# Designing an antibody against a Synechococcus DUF3368 protein

Our target is a DUF3368 domain-containing protein from an unclassified Synechococcus.

Target sequence: MPVMIDYDKLHGKLSMSKLLSIEPAPLRKLLKAGLRRGASPQELNVVIVDQFKWSPDSEEARRLLGHLKDIGWLVFEQERWKTHF

Starting antibody Fv, with heavy and light chains each numbered sequentially: VH: EVQLQESGPSLVKPSQTLSLTCSVTGDSVGRRGWSWIRKFPGNKLEYMGYIVAYGSSYYHPSLKSRISITRDTSKNQYYLQLNSVTTEDTATYYCARYDLQYWGQGTSVTVSS VL: DIVLTQSPATLSVTPGDSVSLSCRASQSVGTSLHWYQQKSHESPRLLIKYASELASGIPSRFSGSGSGTDFTLSINSVETEDFGMYFCQQSLNRLSTFGGGTKLEIK

Predicted complex (target, then binder):
């Protein structure tokens, strides 16, 4: 049941088609939450807890968010998390 | 072990372009984000910008008209270009991995006639 | 920009004293707040990550606390090697910002 992330597959430039095919499903939901207006910190934390079953302060959550920022897919700006193509 | 090393001129004349190189060992420039930070006289640190793993760059709004951060993954290097420098650009320049856990030793740059 | 305000600007102490350094953020950064030490002629060295996690290789006399907007770096029994500059840094935004620093100097 634990969510497992294949970090080797998380690279390159993001697109809508790539987002819709990303595994696992919790990661798709996380990146979708950052579309349009983006997600407040509270909204993103709800996704992390509900979909991944991780504490927002966990090493797993920090690693994932750190990686997504590092590759430019999910960044925090204007008080919201935003997904970038 | 991840190591970063800045190289470039220590003296640049006003209106010229400052060009610095960061050489990275122990990690891949193409797999991570990489930053440039500078420290002014008086110990003020400024985050100048960064380049992400696939090559796009993001800059501090105050610098975006004259800054360029690029990379060469085959050389495992990334670069800073700062155009039209003034004496206000005199600082120690650091390269660092985006998570800021690994820093270069810094290179002192003076902008003077 | 998220502004980080450090206080005091200068802290003069005798080795063996215990001290606390403050960092206040202009808006919440959650726990995405980190502490660095910078000695003369050296690059910044990460001490504390995510407000309270001791970075690898850092002596246990360093500790951090806080969340949101108010953060504290504590040094229990300052050693002579601890004198230098201390900066806080937020990593919540795409572009980081740094505090203005606290200089820890010998009394």
């Amino acid at each position: 049941m634990p969510v497992m992330i294949d970090y080797d597959k998380l690279h390159g430039k993001l697109s809508m088609s790539k987002l819709l095919s990303i595994e696992p499903a919790p990661l798709r939901k996380l990146l979708k939450a950052g579309l349009r207006r983006g997600a407040s910190p509270q909204e993103l934390n709800v996704v992390i807890v509900d979909q991944f079953k991780w504490s927002p302060d966990s090493e797993e959550a920090r690693r994932l968010l750190g990686h997504l920022k590092d590759i430019g897919w999910l960044v925090f700006e204007q008080e919201r998390w935003k997904t970038h193509f | 072990e991840v190591q970063l090393q800045e190289s470039g001129p220590s003296l640049v004349k006003p209106s010229q372009t400052l060009s610095l190189t960061c050489s990275v060992t122990g990690d891949s420039v193409g797999r991570r984000g990489w930053s440039w930070i500078r420290k002014f006289p008086g110990n003020k640190l400024e985050y100048m910008g960064y380049i992400v793993a696939y090559g796009s760059s993001y800059y501090h709004p105050s610098l975006k008209s004259r800054i360029s951060i690029t990379r060469d993954t085959s050389k495992n290097q990334y670069y800073l270009q700062l155009n039209s420098v003034t004496t206000e650009d005199t600082a120690t320049y650091y390269c660092a991995r985006y998570d800021l856990q690994y820093w270069g030793q810094g290179t002192s740059v003076t902008v003077s006639s | 920009d998220i502004v980080l305000t450090q206080s005091p600007a200068t802290l003069s102490v005798t080795p063996g004293d215990s001290v606390s350094l403050s960092c206040r953020a202009s808006q919440s950064v959650g726990t995405s707040l980190h502490w660095y030490q910078q000695k003369s002629h050296e690059s910044p060295r990460l001490l504390i990550k995510y407000a309270s996690e001791l970075a690898s290789g850092i002596p246990s006399r360093f500790s951090g606390s806080g969340s949101g907007t108010d953060f504290t770096l504590s040094i229990n029994s300052v050693e002579t090697e601890d004198f230098g500059m201390y900066f806080c840094q937020q990593s919540l935004n795409r572009l980081s910002t740094f505090g203005g620093g606290t200089k820890l100097e010998i009394k």

Every structure and binding effect here comes from a computer prediction, with nothing measured.

## The heavy loops and the light chain's contacts

We begin by changing heavy aspartate 99 to glycine, in CDR-H3. The aspartate has no lasting contact with the target. Predicted binding is greatly reduced, and the antibody can no longer be placed with confidence. The contacts don't explain this; perhaps the aspartate supports a loop shape that flexible glycine cannot hold. The starting design remains our baseline, the best so far, on which each variant is built.

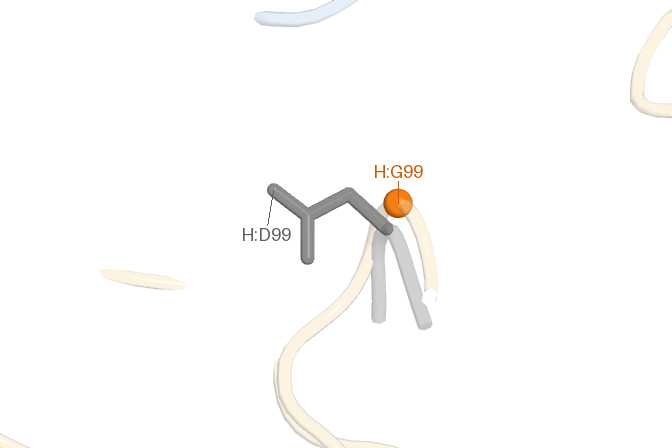
Heavy aspartate 99 to glycine, with the old side chain gray and the new orange; target residues, blue in close-ups, are too distant to appear here. Dashes in these pictures mark polar contacts in a single prediction; the discussion ignores those that don't recur across predictions.

Now take light tyrosine 50 to leucine, in CDR-L2, where the ring lies against target Arg62. This variant is predicted to bind much worse, and no reliable complex emerges. A flat ring is a good partner for arginine, and branched leucine may be a poor substitute.

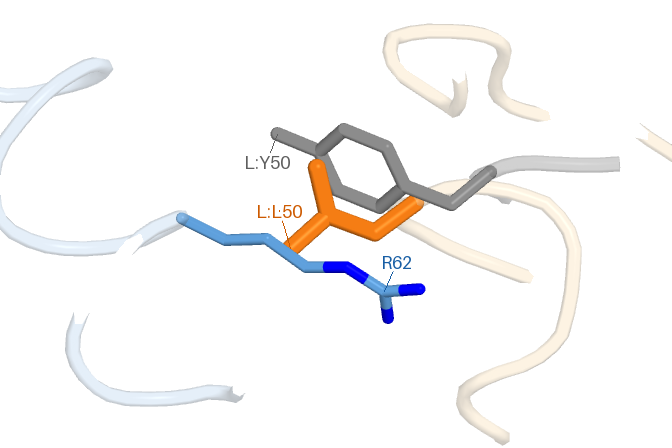
Light tyrosine 50 to leucine, beside target Arg62.

Next we combine heavy glycine 33 to leucine with heavy tyrosine 50 to arginine. The glycine, in CDR-H1, hydrogen-bonds through its backbone to target Asp70, while the tyrosine, in CDR-H2, only grazes target Val75. We get what is expected to be a far weaker binder, with no settled position on the target. Crowding near target Asp70 is plausible, but either mutation could be responsible.

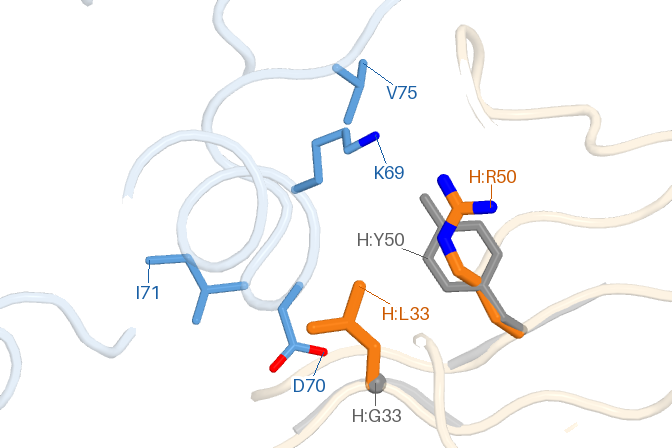
Heavy glycine 33 to leucine and heavy tyrosine 50 to arginine, overlaid on the baseline pose with target Lys69, Asp70, Ile71 and Val75.

What about light arginine 94 to leucine? This CDR-L3 arginine rests on target Val75 and pairs its backbone with that of target Phe76. It also makes a salt bridge to target Glu77 and a hydrogen bond to target His84. Predicted binding is sharply reduced, leaving the arrangement uncertain. Leucine can pack, but its side chain offers neither charge nor hydrogen bonds, which probably matter here.

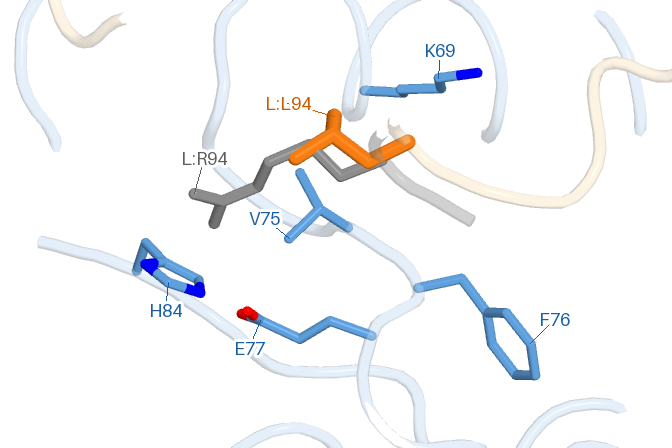
Light arginine 94 to leucine, with target Lys69, Val75, Phe76, Glu77 and His84.

Let's return to the ring against target Arg62 and change light tyrosine 50 to phenylalanine. Predicted binding is essentially unchanged, and the baseline keeps its tyrosine. Phenylalanine still lies against the arginine, while light Glu53 comes near the similarly charged target Glu59. Set beside the leucine result, this suggests that the ring matters more than its hydroxyl.

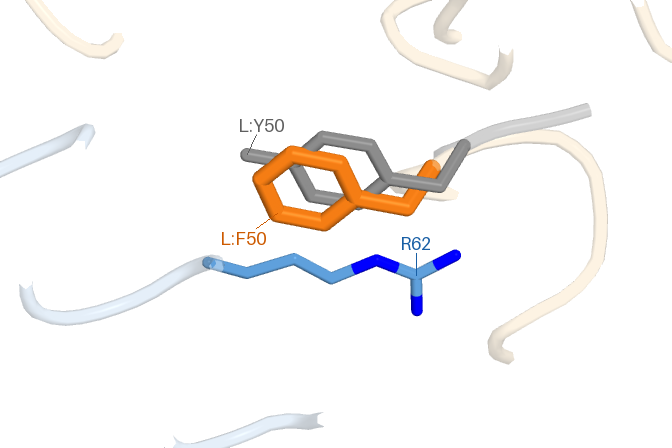
Light tyrosine 50 to phenylalanine, beside target Arg62.

In CDR-L3, we change light leucine 92 to glutamate, at a position that touches target Phe76. The variant is predicted to bind far worse and yields no trustworthy pose. The likely cost is pressing a charge, which prefers water, against an aromatic surface.

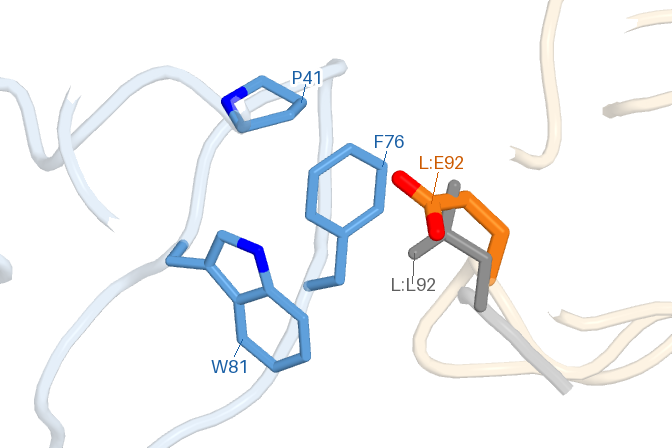
Light leucine 92 to glutamate, overlaid on the baseline pose with target Pro41, Phe76 and Trp81.

Now we pair light tyrosine 50 to asparagine with light arginine 94 to lysine. Recall that the tyrosine meets target Arg62, and the arginine reaches target Val75, Phe76, Glu77 and His84. Predicted binding is greatly reduced, with no convincing placement. Losing the ring would fit what we have seen, so we cannot tell whether lysine alone would be tolerated.

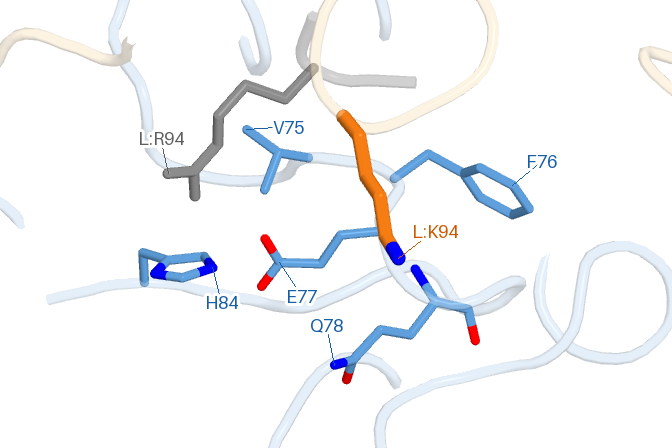
Light arginine 94 to lysine, overlaid on the baseline pose with target Val75, Phe76, Glu77, Gln78 and His84.

## Around target Lys69 and Asp70

Consider heavy arginine 32 to leucine, in CDR-H1, where the arginine leans on target Asp70. This is expected to be a much weaker binder, and its position on the target is unresolved. A positive side chain presumably suits that acidic neighbor better than a purely hydrophobic one.

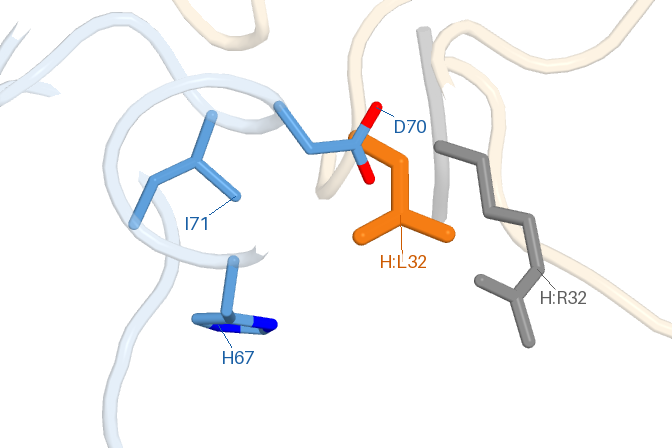
Heavy arginine 32 to leucine, with target His67, Asp70 and Ile71.

In CDR-H3, we change heavy tyrosine 98 to arginine. The tyrosine sits against target Lys69 and Asp70. Predicted binding is greatly improved, and this becomes the baseline. The arginine forms a salt bridge with target Asp70 and a hydrogen bond to the backbone of target Gly66, and it touches target Lys69 despite their like charges. Elsewhere, heavy Ala53 gains a backbone hydrogen bond with target Asp70, and light Arg94 loses its bond to target His84. The added polar contacts around the aspartate probably outweigh the costs.

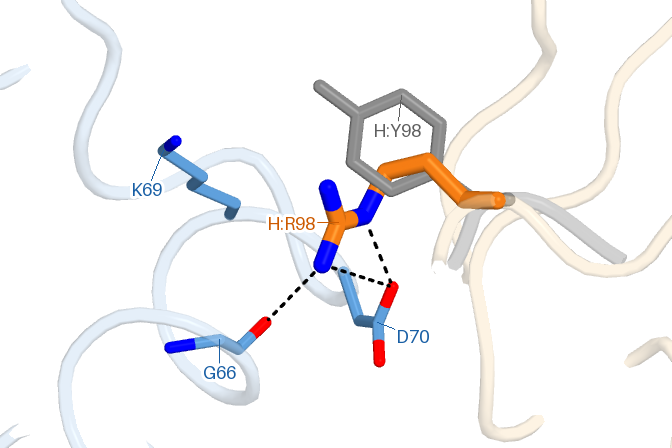
Heavy tyrosine 98 to arginine, with target Gly66, Lys69 and Asp70.

From there, we change heavy alanine 53 to glycine, in CDR-H2. Besides that backbone bond to target Asp70, the alanine touches target Ile71. The variant is predicted to bind better, so we carry it forward. Glycine itself makes no lasting contact, but heavy Arg31 now rests on target His11 and hydrogen-bonds to it and to the backbone of target Asp8. Heavy Val52 leaves target Gly72, and heavy Arg98 gives up its bond to target Gly66 and its packing against target Lys69. Removing the methyl group may let the heavy loops settle differently.

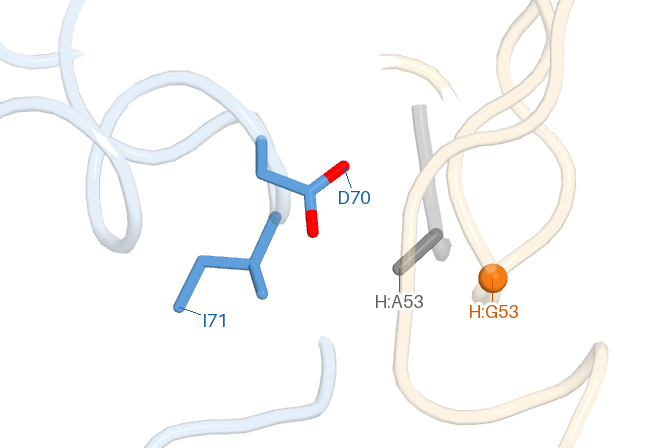
Heavy alanine 53 to glycine, with target Asp70 and Ile71.

Next comes heavy glycine 33 to threonine, where the glycine's backbone hydrogen-bonds to target Asp70. Predicted binding is greatly reduced. Threonine still bonds to the aspartate's backbone and now presses against that residue, but heavy Arg98 loses its packing there, and light Glu53 loses its packing with target Glu59. A side chain here may compete for space with heavy Arg98, which would also fit the earlier variant containing leucine at this position.

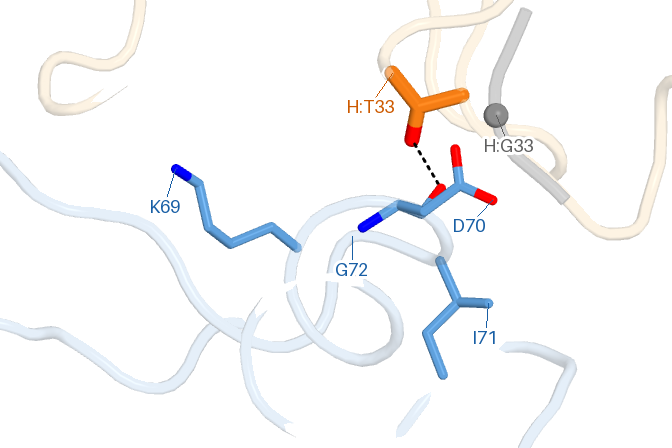
Heavy glycine 33 to threonine, with target Lys69, Asp70, Ile71 and Gly72.

We now combine heavy arginine 98 to lysine with light serine 91 to arginine. In the current baseline, heavy Arg98 bonds to the backbone of target Lys69 and touches target Asp70; the CDR-L3 serine bonds through its own backbone to target Lys69. This variant is predicted to bind worse. Both replacements keep those contacts, yet light Leu92 loses a backbone bond to target Lys69, and light Glu53 slips off target Glu59. The light chain may be nudged out of place, though we cannot assign that to either mutation.

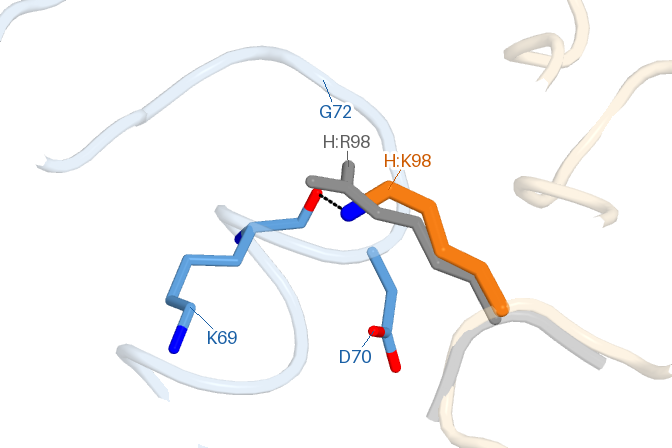
Heavy arginine 98 to lysine, with target Lys69, Asp70 and Gly72.

## Target His11 and the light loops

Let's try heavy arginine 31 to tyrosine. This is the CDR-H1 arginine that lies on target His11 and hydrogen-bonds to it and to the backbone of target Asp8. The result is expected to be a weaker binder. Tyrosine keeps the packing but loses the hydrogen bonds, suggesting that arginine's long polar reach is useful here.

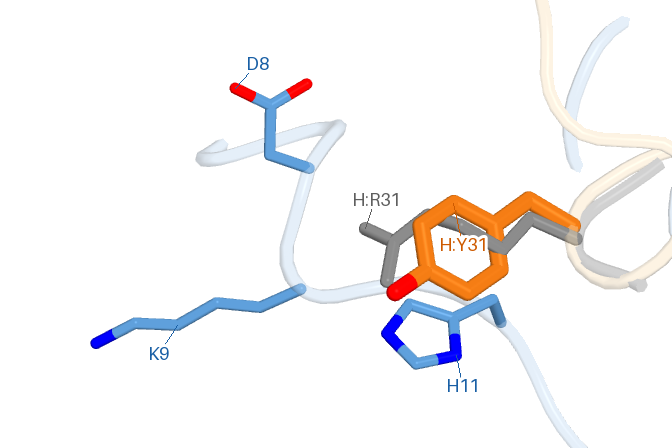
Heavy arginine 31 to tyrosine, with target Asp8, Lys9 and His11.

Now we change only light serine 91 to lysine, revisiting the backbone bond to target Lys69. Predicted binding is reduced. That bond survives, and lysine even adds a salt bridge to target Asp70, but light Glu53 again loses its packing with target Glu59. Both variants with a long positive side chain here fare worse, perhaps through crowding or repulsion near target Lys69. A new salt bridge does not guarantee a gain.

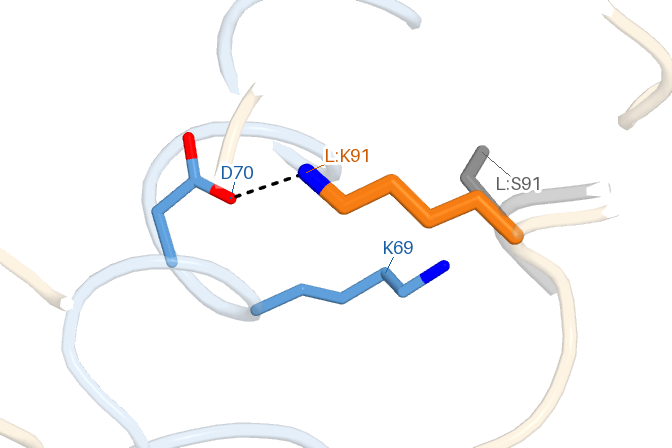
Light serine 91 to lysine, with target Lys69 and Asp70.

Take light glycine 30 to phenylalanine, in CDR-L1, together with light serine 52 to asparagine, in CDR-L2. Neither original residue consistently touches the target. Predicted binding is improved, and both mutations join the baseline. Phenylalanine nestles against target Pro41 and Phe76, while asparagine hydrogen-bonds to target Arg62, as the backbone of light Tyr50 now does too. Extra hydrophobic burial and extra hydrogen bonding could each help, but we cannot separate their contributions.

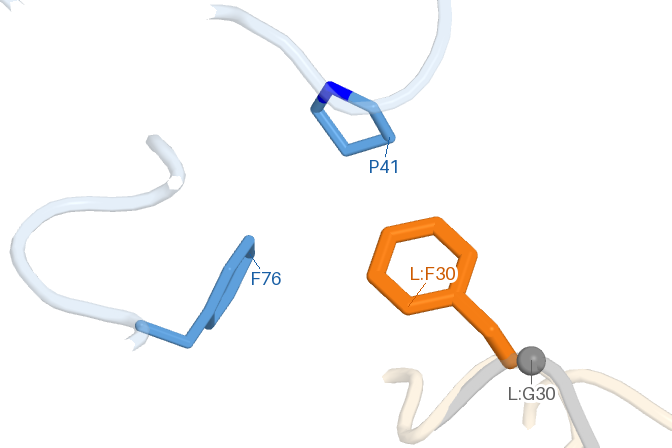
Light glycine 30 to phenylalanine, with target Pro41 and Phe76.

## The whole interface

The best design overall carries heavy tyrosine 98 to arginine, heavy alanine 53 to glycine, light glycine 30 to phenylalanine and light serine 52 to asparagine. It is predicted to bind far better than the start, with a confidently modelled interface.

Final sequence: VH: EVQLQESGPSLVKPSQTLSLTCSVTGDSVGRRGWSWIRKFPGNKLEYMGYIVGYGSSYYHPSLKSRISITRDTSKNQYYLQLNSVTTEDTATYYCARRDLQYWGQGTSVTVSS VL: DIVLTQSPATLSVTPGDSVSLSCRASQSVFTSLHWYQQKSHESPRLLIKYANELASGIPSRFSGSGSGTDFTLSINSVETEDFGMYFCQQSLNRLSTFGGGTKLEIK

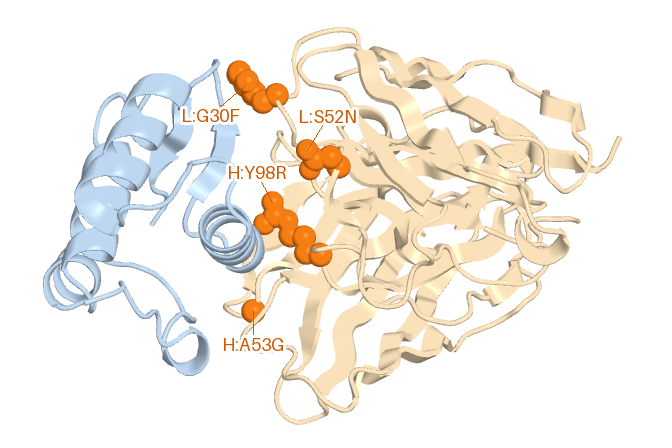
The final complex, with the target pale blue, the binder pale orange and side chains that differ from the start as orange spheres.

So what does this target want? Around target Asp70, the predictions favor arginines at heavy 32 and 98, with glycine at heavy 33 leaving room. They also favor glycine at heavy 53 and an arginine at heavy 31 that can hydrogen-bond to target Asp8 and His11.

On the light chain, they favor an aromatic ring at 50 against target Arg62, which also pairs with light Glu53. They prefer hydrophobic leucine at light 92 against target Phe76 and Trp81, and arginine at light 94 opposite target Glu77. Phenylalanine at light 30 and asparagine at light 52 are favored as a pair.

The predictions argue against bulk at heavy 33, long positive side chains at light 91, a negative charge at light 92, and leucine in place of heavy Arg32, light Tyr50 or light Arg94. They also warn against glycine at heavy 99, where the aspartate seems to matter without any steady contact with the target.